The target is the heme-degrading domain-containing protein from Erysipelotrichaceae.

Target sequence: MDYRKYGDSLIMKTVILLSKVNCELMYQYGCKLHDFINSKGKNKYCIQIRLFDKIIYQYVNDACSMDNERWLNRKANSTLYFGMSTNDLYIKNKGSDENLIQKYGLERSKYTFTPGSIPIVLYEQGIVGCISVSGMLPEEDHGMIVDFFQSLNIQTEME

Starting binder sequence: DQLAEFLKTLQKIMPDLTAREIKNAVKIFFVELEDHGGKLTEKQVKKAVKEAAELLEARRNAPYR

Predicted complex (target, then binder):
Amino acid sequence: MDYRKYGDSLIMKTVILLSKVNCELMYQYGCKLHDFINSKGKNKYCIQIRLFDKIIYQYVNDACSMDNERWLNRKANSTLYFGMSTNDLYIKNKGSDENLIQKYGLERSKYTFTPGSIPIVLYEQGIVGCISVSGMLPEEDHGMIVDFFQSLNIQTEME
Amino acid sequence: DQLAEFLKTLQKIMPDLTAREIKNAVKIFFVELEDHGGKLTEKQVKKAVKEAAELLEARRNAPYR
Repeated sequence: MDYRKYGDSLIMKTVILLSKVNCELMYQYGCKLHDFINSKGKNKYCIQIRLFDKIIYQYVNDACSMDNERWLNRKANSTLYFGMSTNDLYIKNKGSDENLIQKYGLERSKYTFTPGSIPIVLYEQGIVGCISVSGMLPEEDHGMIVDFFQSLNIQTEME
Repeated sequence: DQLAEFLKTLQKIMPDLTAREIKNAVKIFFVELEDHGGKLTEKQVKKAVKEAAELLEARRNAPYR
């Protein structure tokens, strides 16, 4: 294992870094992400994309329930509130949602640090929304988003 | 230096870490490093390895959400 390749990325945060953002582009990314997850043979998942003040894409497959929609909202709320992917929040909070109440005074019914939501960053402008997935393992929920955008040669980390 | 020892020890416990799990482990290490003022004792490195292994294993076995 060559550990030197990780040293330059010590404080990298997971984001989706885009040079252009609008509702039509994000809708198209939602549809393509759906096709990507389907191509991996996953039978239970749902997807949500928000541009800060609105849900511009949501897909919920036949195996999902309203519980999965609730998880989408909890993940998205956390990413937008903290400006961080829930994967990064999960690690920062040592794998526990306890800090939601004890440190931040937030409701567990509306927030979570469970991985599966990643901020959309518009180059030189900042966070403009988020992409969230629920229904698989949290690692898969997060990883499907990252793997999809990496397959498009879109940057998925920033300082 | 401490990062390399952390990762080497972690891989002995979890020899099948994925690339994404390794990136997460690096992040875990730096959270622990920050919590201890920028330097860990040998005992703290071993404890950080154990905590990282538990956290990564919990993610592999987490319920669907």

All structures and binding outcomes here are computational predictions, and none has been measured.

Problem: Binder Val26 rests on target Tyr6, and binder Tyr64 lies along target Gly135, Met136 and Leu137. What follows from mutating Val26 to Ala and Tyr64 to Arg?

Solution: The variant comes out ahead in the prediction and becomes the parent sequence. Ala26 only grazes Tyr6, while Arg64 keeps Met136 and Leu137. Either mutation could be responsible.

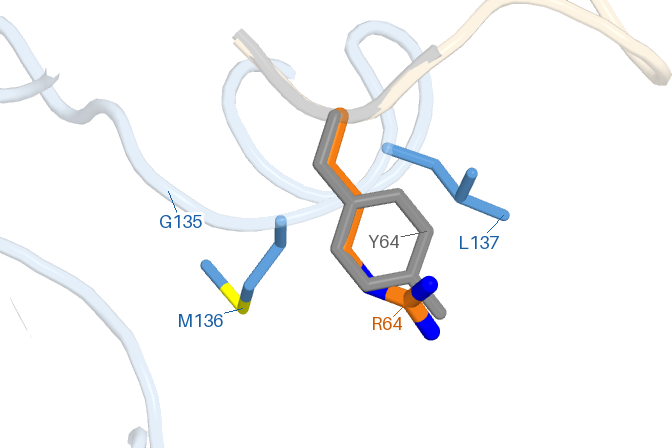
Tyr64 to Arg beside target Gly135, Met136 and Leu137, with the old side chain gray, the new one orange and target residues blue. Dashes in these pictures mark polar contacts in a single prediction; only those that persist from model to model count as bonds in the text.

Problem: Binder Arg64 lies against target Met136 and Leu137. How does Arg64 to Trp compare?

Solution: It is expected to reduce affinity, although tryptophan keeps both contacts and adds Gly135. This spot may prefer a flexible, positive side chain to a bulky ring.

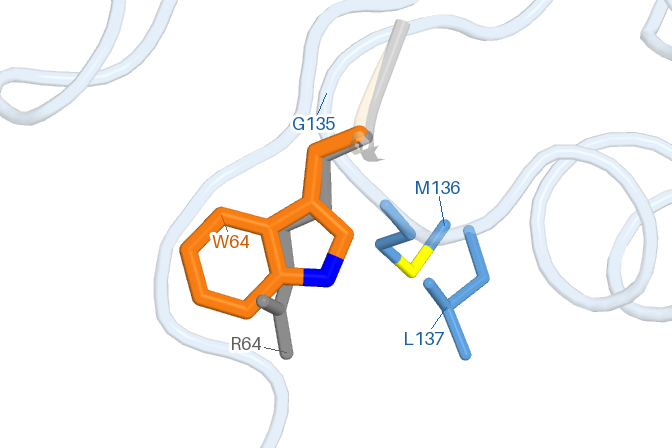
Arg64 to Trp beside target Gly135, Met136 and Leu137.

Problem: Binder Lys8 touches target Tyr3, and binder Val31 brushes target Ile91, Lys92 and Lys94. What do Lys8 to Arg and Val31 to Leu do?

Solution: The prediction hardly moves, so the parent sequence stays. Leu31 settles on Ile91, but Arg8 has no stable partner. Binder Ile28 loses Ile91, and binder Glu32 and Asp35 lose their salt bridges to Lys94, so gains and losses may cancel.

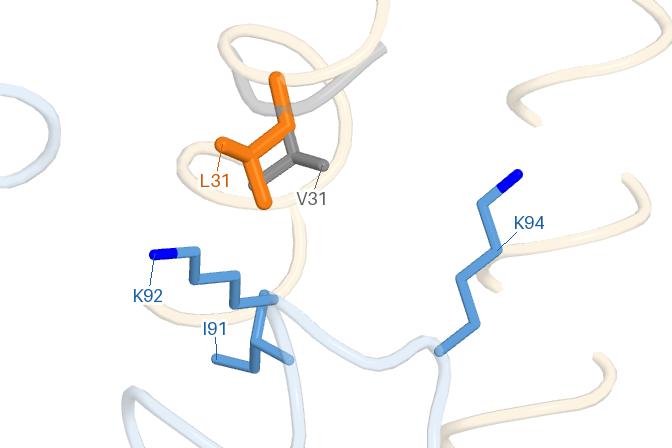
Val31 to Leu near target Ile91, Lys92 and Lys94.

Problem: Binder Leu7 contacts target Tyr3 and Tyr6, while binder Asn24 hydrogen-bonds to target Asn87 and touches Ile91. What happens with Leu7 to Val and Asn24 to Met?

Solution: The modelled interface deteriorates sharply. Val7 reaches only Tyr3, and Met24 meets Tyr90 and Ile91 without the hydrogen bond. Binder Ile22 and Ile28 also lose their hold on Tyr6 and Ile91, respectively. Both the missing polar bond and looser packing could contribute.

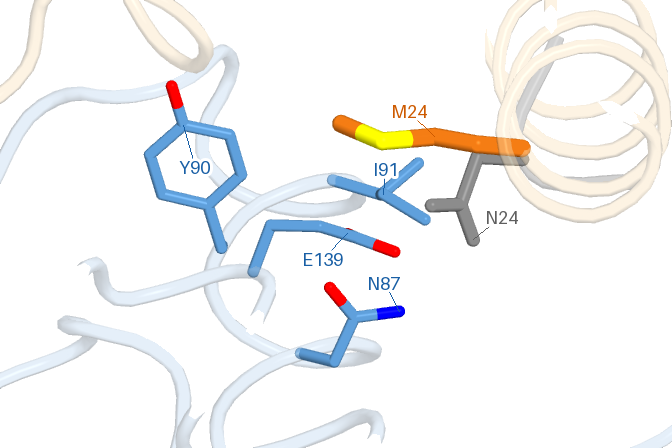
Asn24 to Met among target Asn87, Tyr90, Ile91 and Glu139.

Problem: Binder Ile22 sits against target Met1 and Tyr6. Does Ile22 to Leu matter?

Solution: Predicted affinity is about level, and the mutation is not kept. Leucine retains Tyr6 but not Met1, while binder Gln11 picks up target Tyr3. The exact shape here seems unimportant.

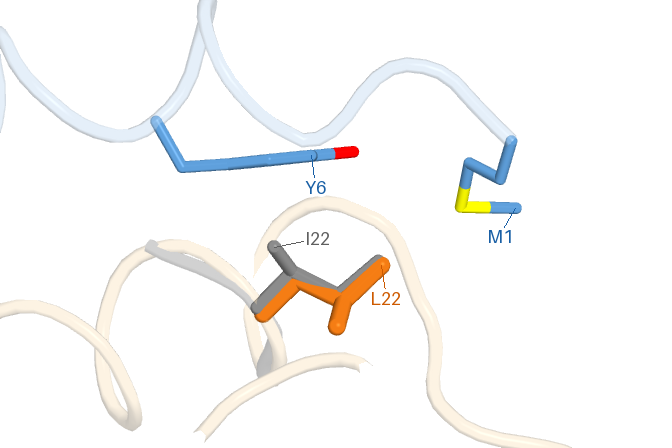
Ile22 to Leu near target Met1 and Tyr6.

Problem: Binder Glu32 forms a salt bridge with target Lys94. Binder Arg65 rests on target Trp71 and Thr114, its backbone hydrogen-bonding to Lys75, Ser134 and Met136. What comes of Glu32 to Asp with Arg65 to Tyr?

Solution: The result is a predicted loss. Asp32 keeps the bridge. Tyr65 trades the Lys75 bond for one to Asn68 and adds Pro138, while binder Arg59 leaves target Pro115. A ring may suit position 65 less well, but the shorter acid could also be the cause.

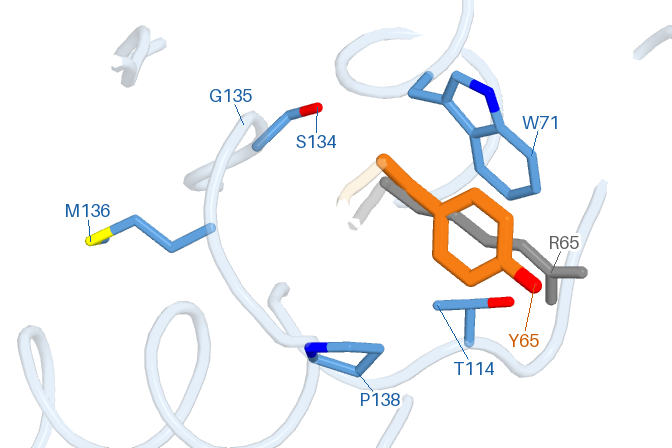
Arg65 to Tyr near target Trp71, Thr114, Ser134, Met136 and Pro138.

Problem: Binder Arg20 bridges to target Glu139 and Asp147 and touches Gly143, while binder Arg64 contacts Met136 and Leu137. How do Arg20 to Lys and Arg64 to Gln fare?

Solution: They come out behind in the prediction. Lys20 holds only Asp147, Gln64 holds only Met136, and the backbone of binder Arg65 lets go of target Lys75. Arginine's reach and broad charged tip may help at either position.

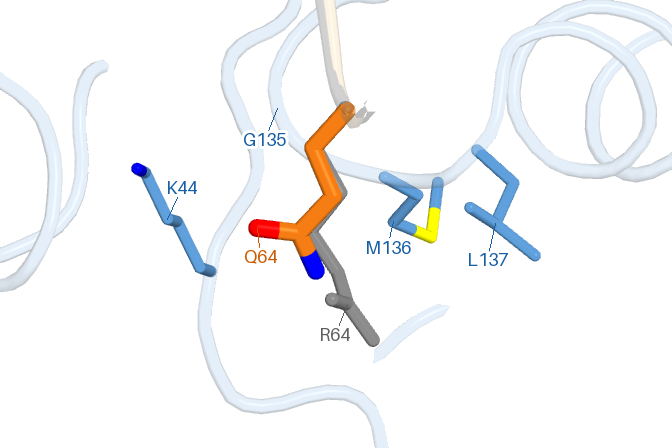
Arg64 to Gln with target Lys44, Gly135, Met136 and Leu137.

Problem: Binder Leu3 leans on target Tyr6, and binder Ala58 has no lasting target contact. What is the effect of Leu3 to Ser and Ala58 to Lys?

Solution: The pair is expected to enhance affinity, and both mutations enter the parent sequence. Ser3 still meets Tyr6, and Lys58 reaches the backbone of target Gly95 with a hydrogen bond. This variant cannot separate their contributions.

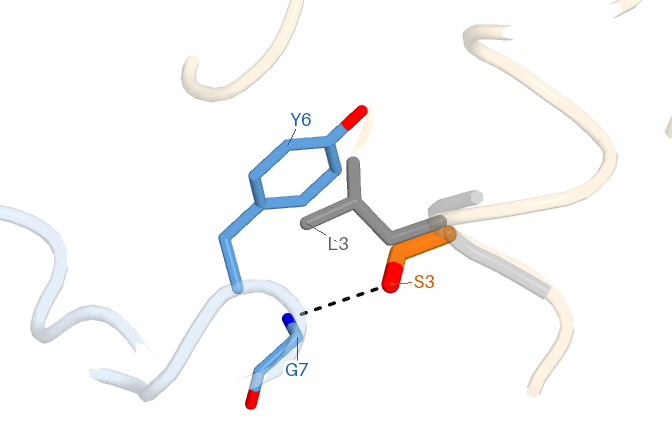
Leu3 to Ser beside target Tyr6 and Gly7.

Problem: Binder Lys27 hydrogen-bonds to target Thr14 and the Met12 backbone, forms a salt bridge with Asp88 and lies against Ile91. What does Lys27 to His change?

Solution: It is predicted to destabilize the complex. Histidine touches Ile11 and Ile91 and hydrogen-bonds to Asp88, but the salt bridge and the bonds to Met12 and Thr14 disappear. Being shorter and mostly neutral, it probably cannot link these groups as lysine does.

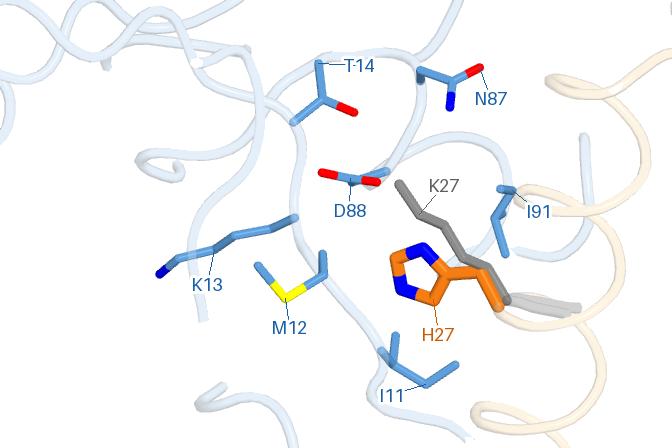
Lys27 to His among target Ile11, Met12, Thr14, Asp88 and Ile91.

Problem: In the current model, binder Arg64 touches target Met136. Binder Arg65 contacts Trp71 and Thr114, with backbone bonds to Ser134 and Met136. What about Arg64 to Asn with Arg65 to Ile?

Solution: The modelled interface deteriorates. Asn64 adds a hydrogen bond to the Leu137 backbone, and Ile65 exchanges the Ser134 bond for bonds to Lys75 and Gly135. These contacts do not explain the loss, though removing positive charge from the tail might.

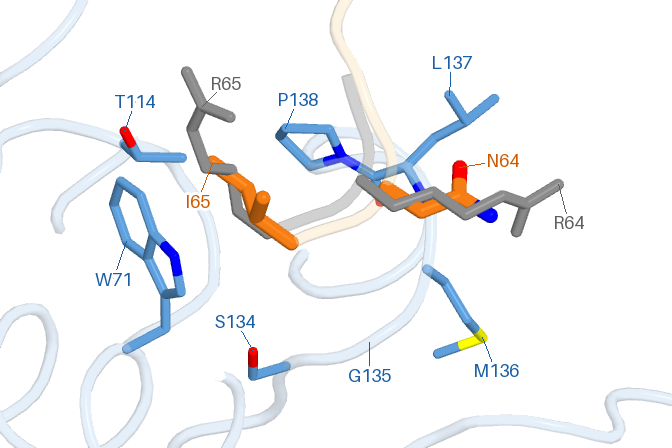
Arg64 to Asn and Arg65 to Ile near target Trp71, Thr114 and Ser134 through Pro138.

Problem: Binder Lys58 hydrogen-bonds to the backbone of target Gly95. Where does Lys58 to Asn leave the design?

Solution: The prediction is essentially unchanged, and lysine stays. Asparagine loses the bond and merely skims target Tyr90. The bond therefore looks dispensable, which suggests it was not the main source of the earlier gain.

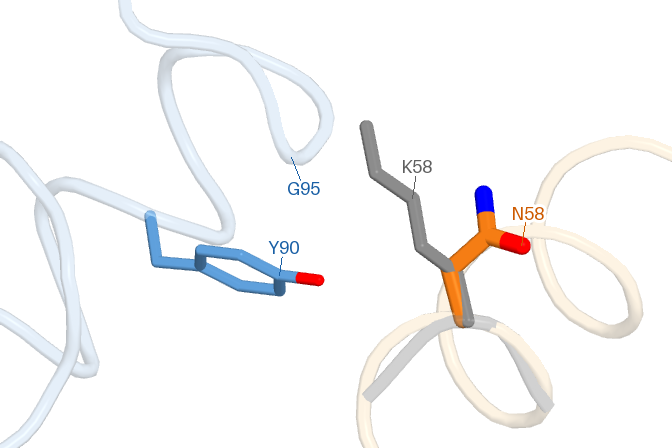
Lys58 to Asn near target Tyr90 and Gly95.

Problem: Binder Arg59 hydrogen-bonds to target Asn87, touches Pro115 and forms a salt bridge with Glu139. How does Arg59 to Met turn out?

Solution: It brings a predicted gain and joins the parent sequence. Methionine gives up those contacts and lies against target Tyr90. A flexible nonpolar chain on an aromatic ring may be worth more here than a charged group that must shed water to bind.

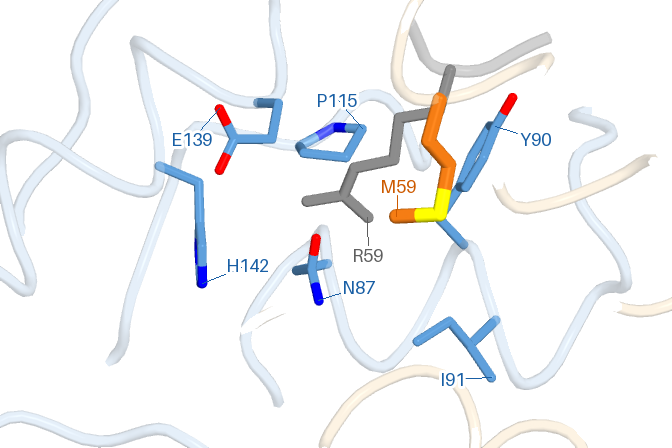
Arg59 to Met among target Asn87, Tyr90, Pro115 and Glu139.

Problem: Binder Ile22 now has no consistent target contact, and binder Pro63 just brushes target Pro138. What results from Ile22 to Val and Pro63 to Ala?

Solution: Expected affinity holds steady, and neither is adopted. Val22 stays clear of the target and Ala63 only grazes Pro138, so both positions appear peripheral.

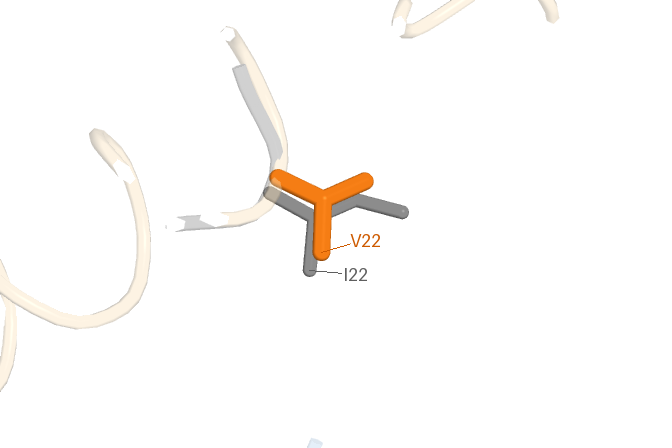
Ile22 to Val, with no target residue near enough to draw.

Problem: Binder Phe29 rests on target Tyr6. What does Phe29 to Tyr do?

Solution: The variant roughly ties with the parent sequence in the prediction and is set aside. Tyr29 makes no stable target contact, suggesting that this ring pairing contributes little.

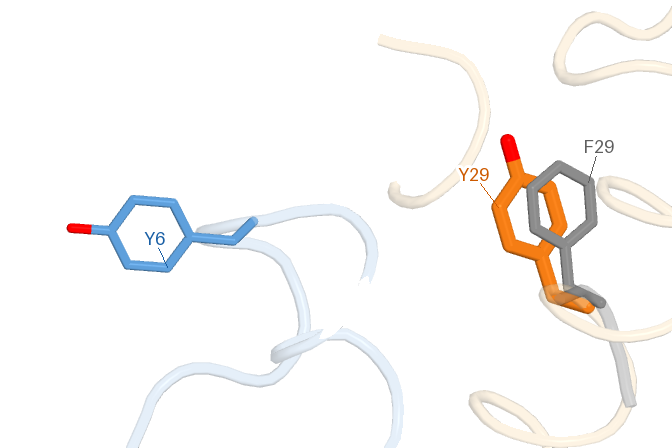
Phe29 to Tyr beside target Tyr6.

Problem: Binder Phe30 contacts target Ile11, and binder Arg64 contacts Met136 and Leu137. How do Phe30 to Ala and Arg64 to Lys compare?

Solution: There is little predicted difference, so the parent sequence stands. Ala30 touches target Leu10, binder Leu7 gains Tyr6, and Lys64 keeps both of arginine's partners. This fits a preference for a long, positive side chain at 64, although the mutations could offset each other.

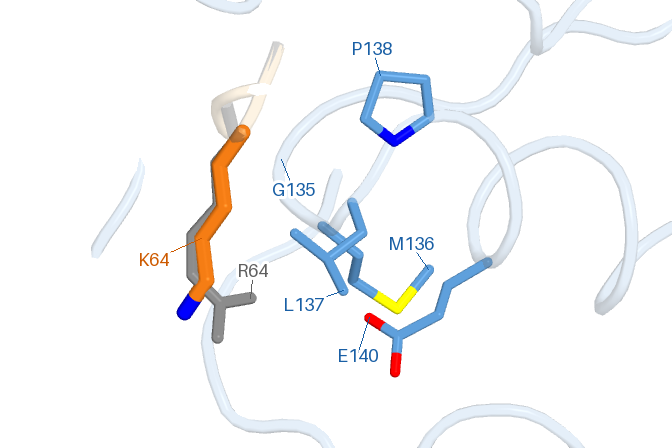
Arg64 to Lys near target Met136, Leu137, Pro138 and Glu140.

Problem: Binder Ser3 and Ala26 both touch target Tyr6. What happens with Ser3 to Tyr and Ala26 to Phe?

Solution: The modelled interface is about as good as before, and neither mutation is carried forward. The binder's new Tyr3 lies over target Gly7, Leu10 and Ile11, while Phe26 skims Leu10 and Ile11. The rings seem to swap one set of contacts for another of similar value.

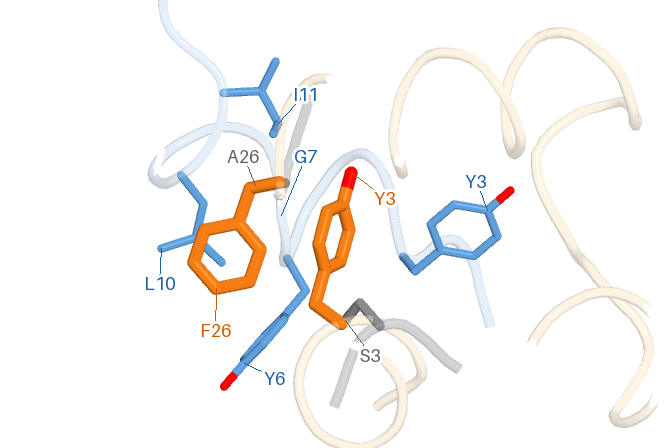
Ser3 to Tyr and Ala26 to Phe near target Tyr6, Gly7, Leu10 and Ile11.

Problem: Binder Ala25, in the second helix, has no regular target contact, while binder Arg64 lies on target Met136 and Leu137. What follows from Ala25 to Pro and Arg64 to Gln?

Solution: The predicted loss is large. Pro25 remains out of contact, Gln64 loses Leu137, and binder Leu55 slips off target Lys94. Proline lacks the backbone hydrogen that a helix needs and may distort this one, though glutamine at 64 also featured in an earlier predicted loss.

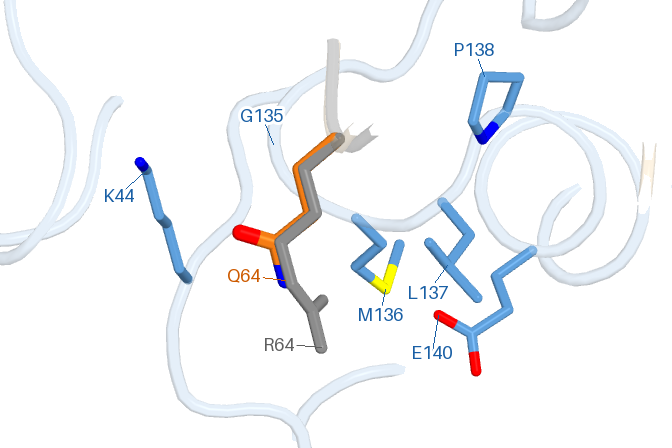
Arg64 to Gln near target Met136, Leu137, Pro138 and Glu140.

The best design overall carries Leu3 to Ser, Val26 to Ala, Ala58 to Lys, Arg59 to Met and Tyr64 to Arg. It comes out far ahead of the start in the prediction, and its interface is modelled with confidence.

Final binder sequence: DQSAEFLKTLQKIMPDLTAREIKNAAKIFFVELEDHGGKLTEKQVKKAVKEAAELLEKMRNAPRR

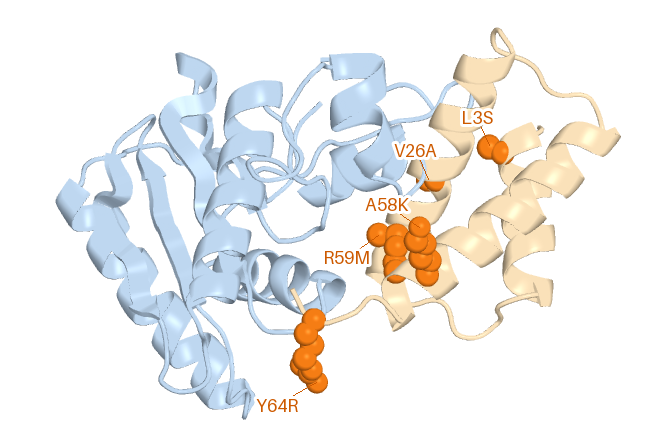
The final complex, with the target pale blue, the binder pale orange and the side chains that differ from the start as orange spheres.

For this target, the predictions favor lysine at binder position 27 to link target Met12, Thr14 and Asp88, and methionine over arginine at 59, against target Tyr90. At 64 they favor a long, positive side chain along target Met136 and Leu137. With less certainty, since these were changed only in pairs, they favor binder Arg20 facing target Glu139 and Asp147, binder Asn24 bonding to target Asn87, and binder Arg65 against target Trp71 and Thr114. Binder positions 3, 22, 26, 29, 30, 58 and 63 appear more tolerant. The predictions argue against histidine at 27 and tryptophan at 64, and more tentatively against short, neutral side chains at 64, methionine at 24 and proline within the second helix.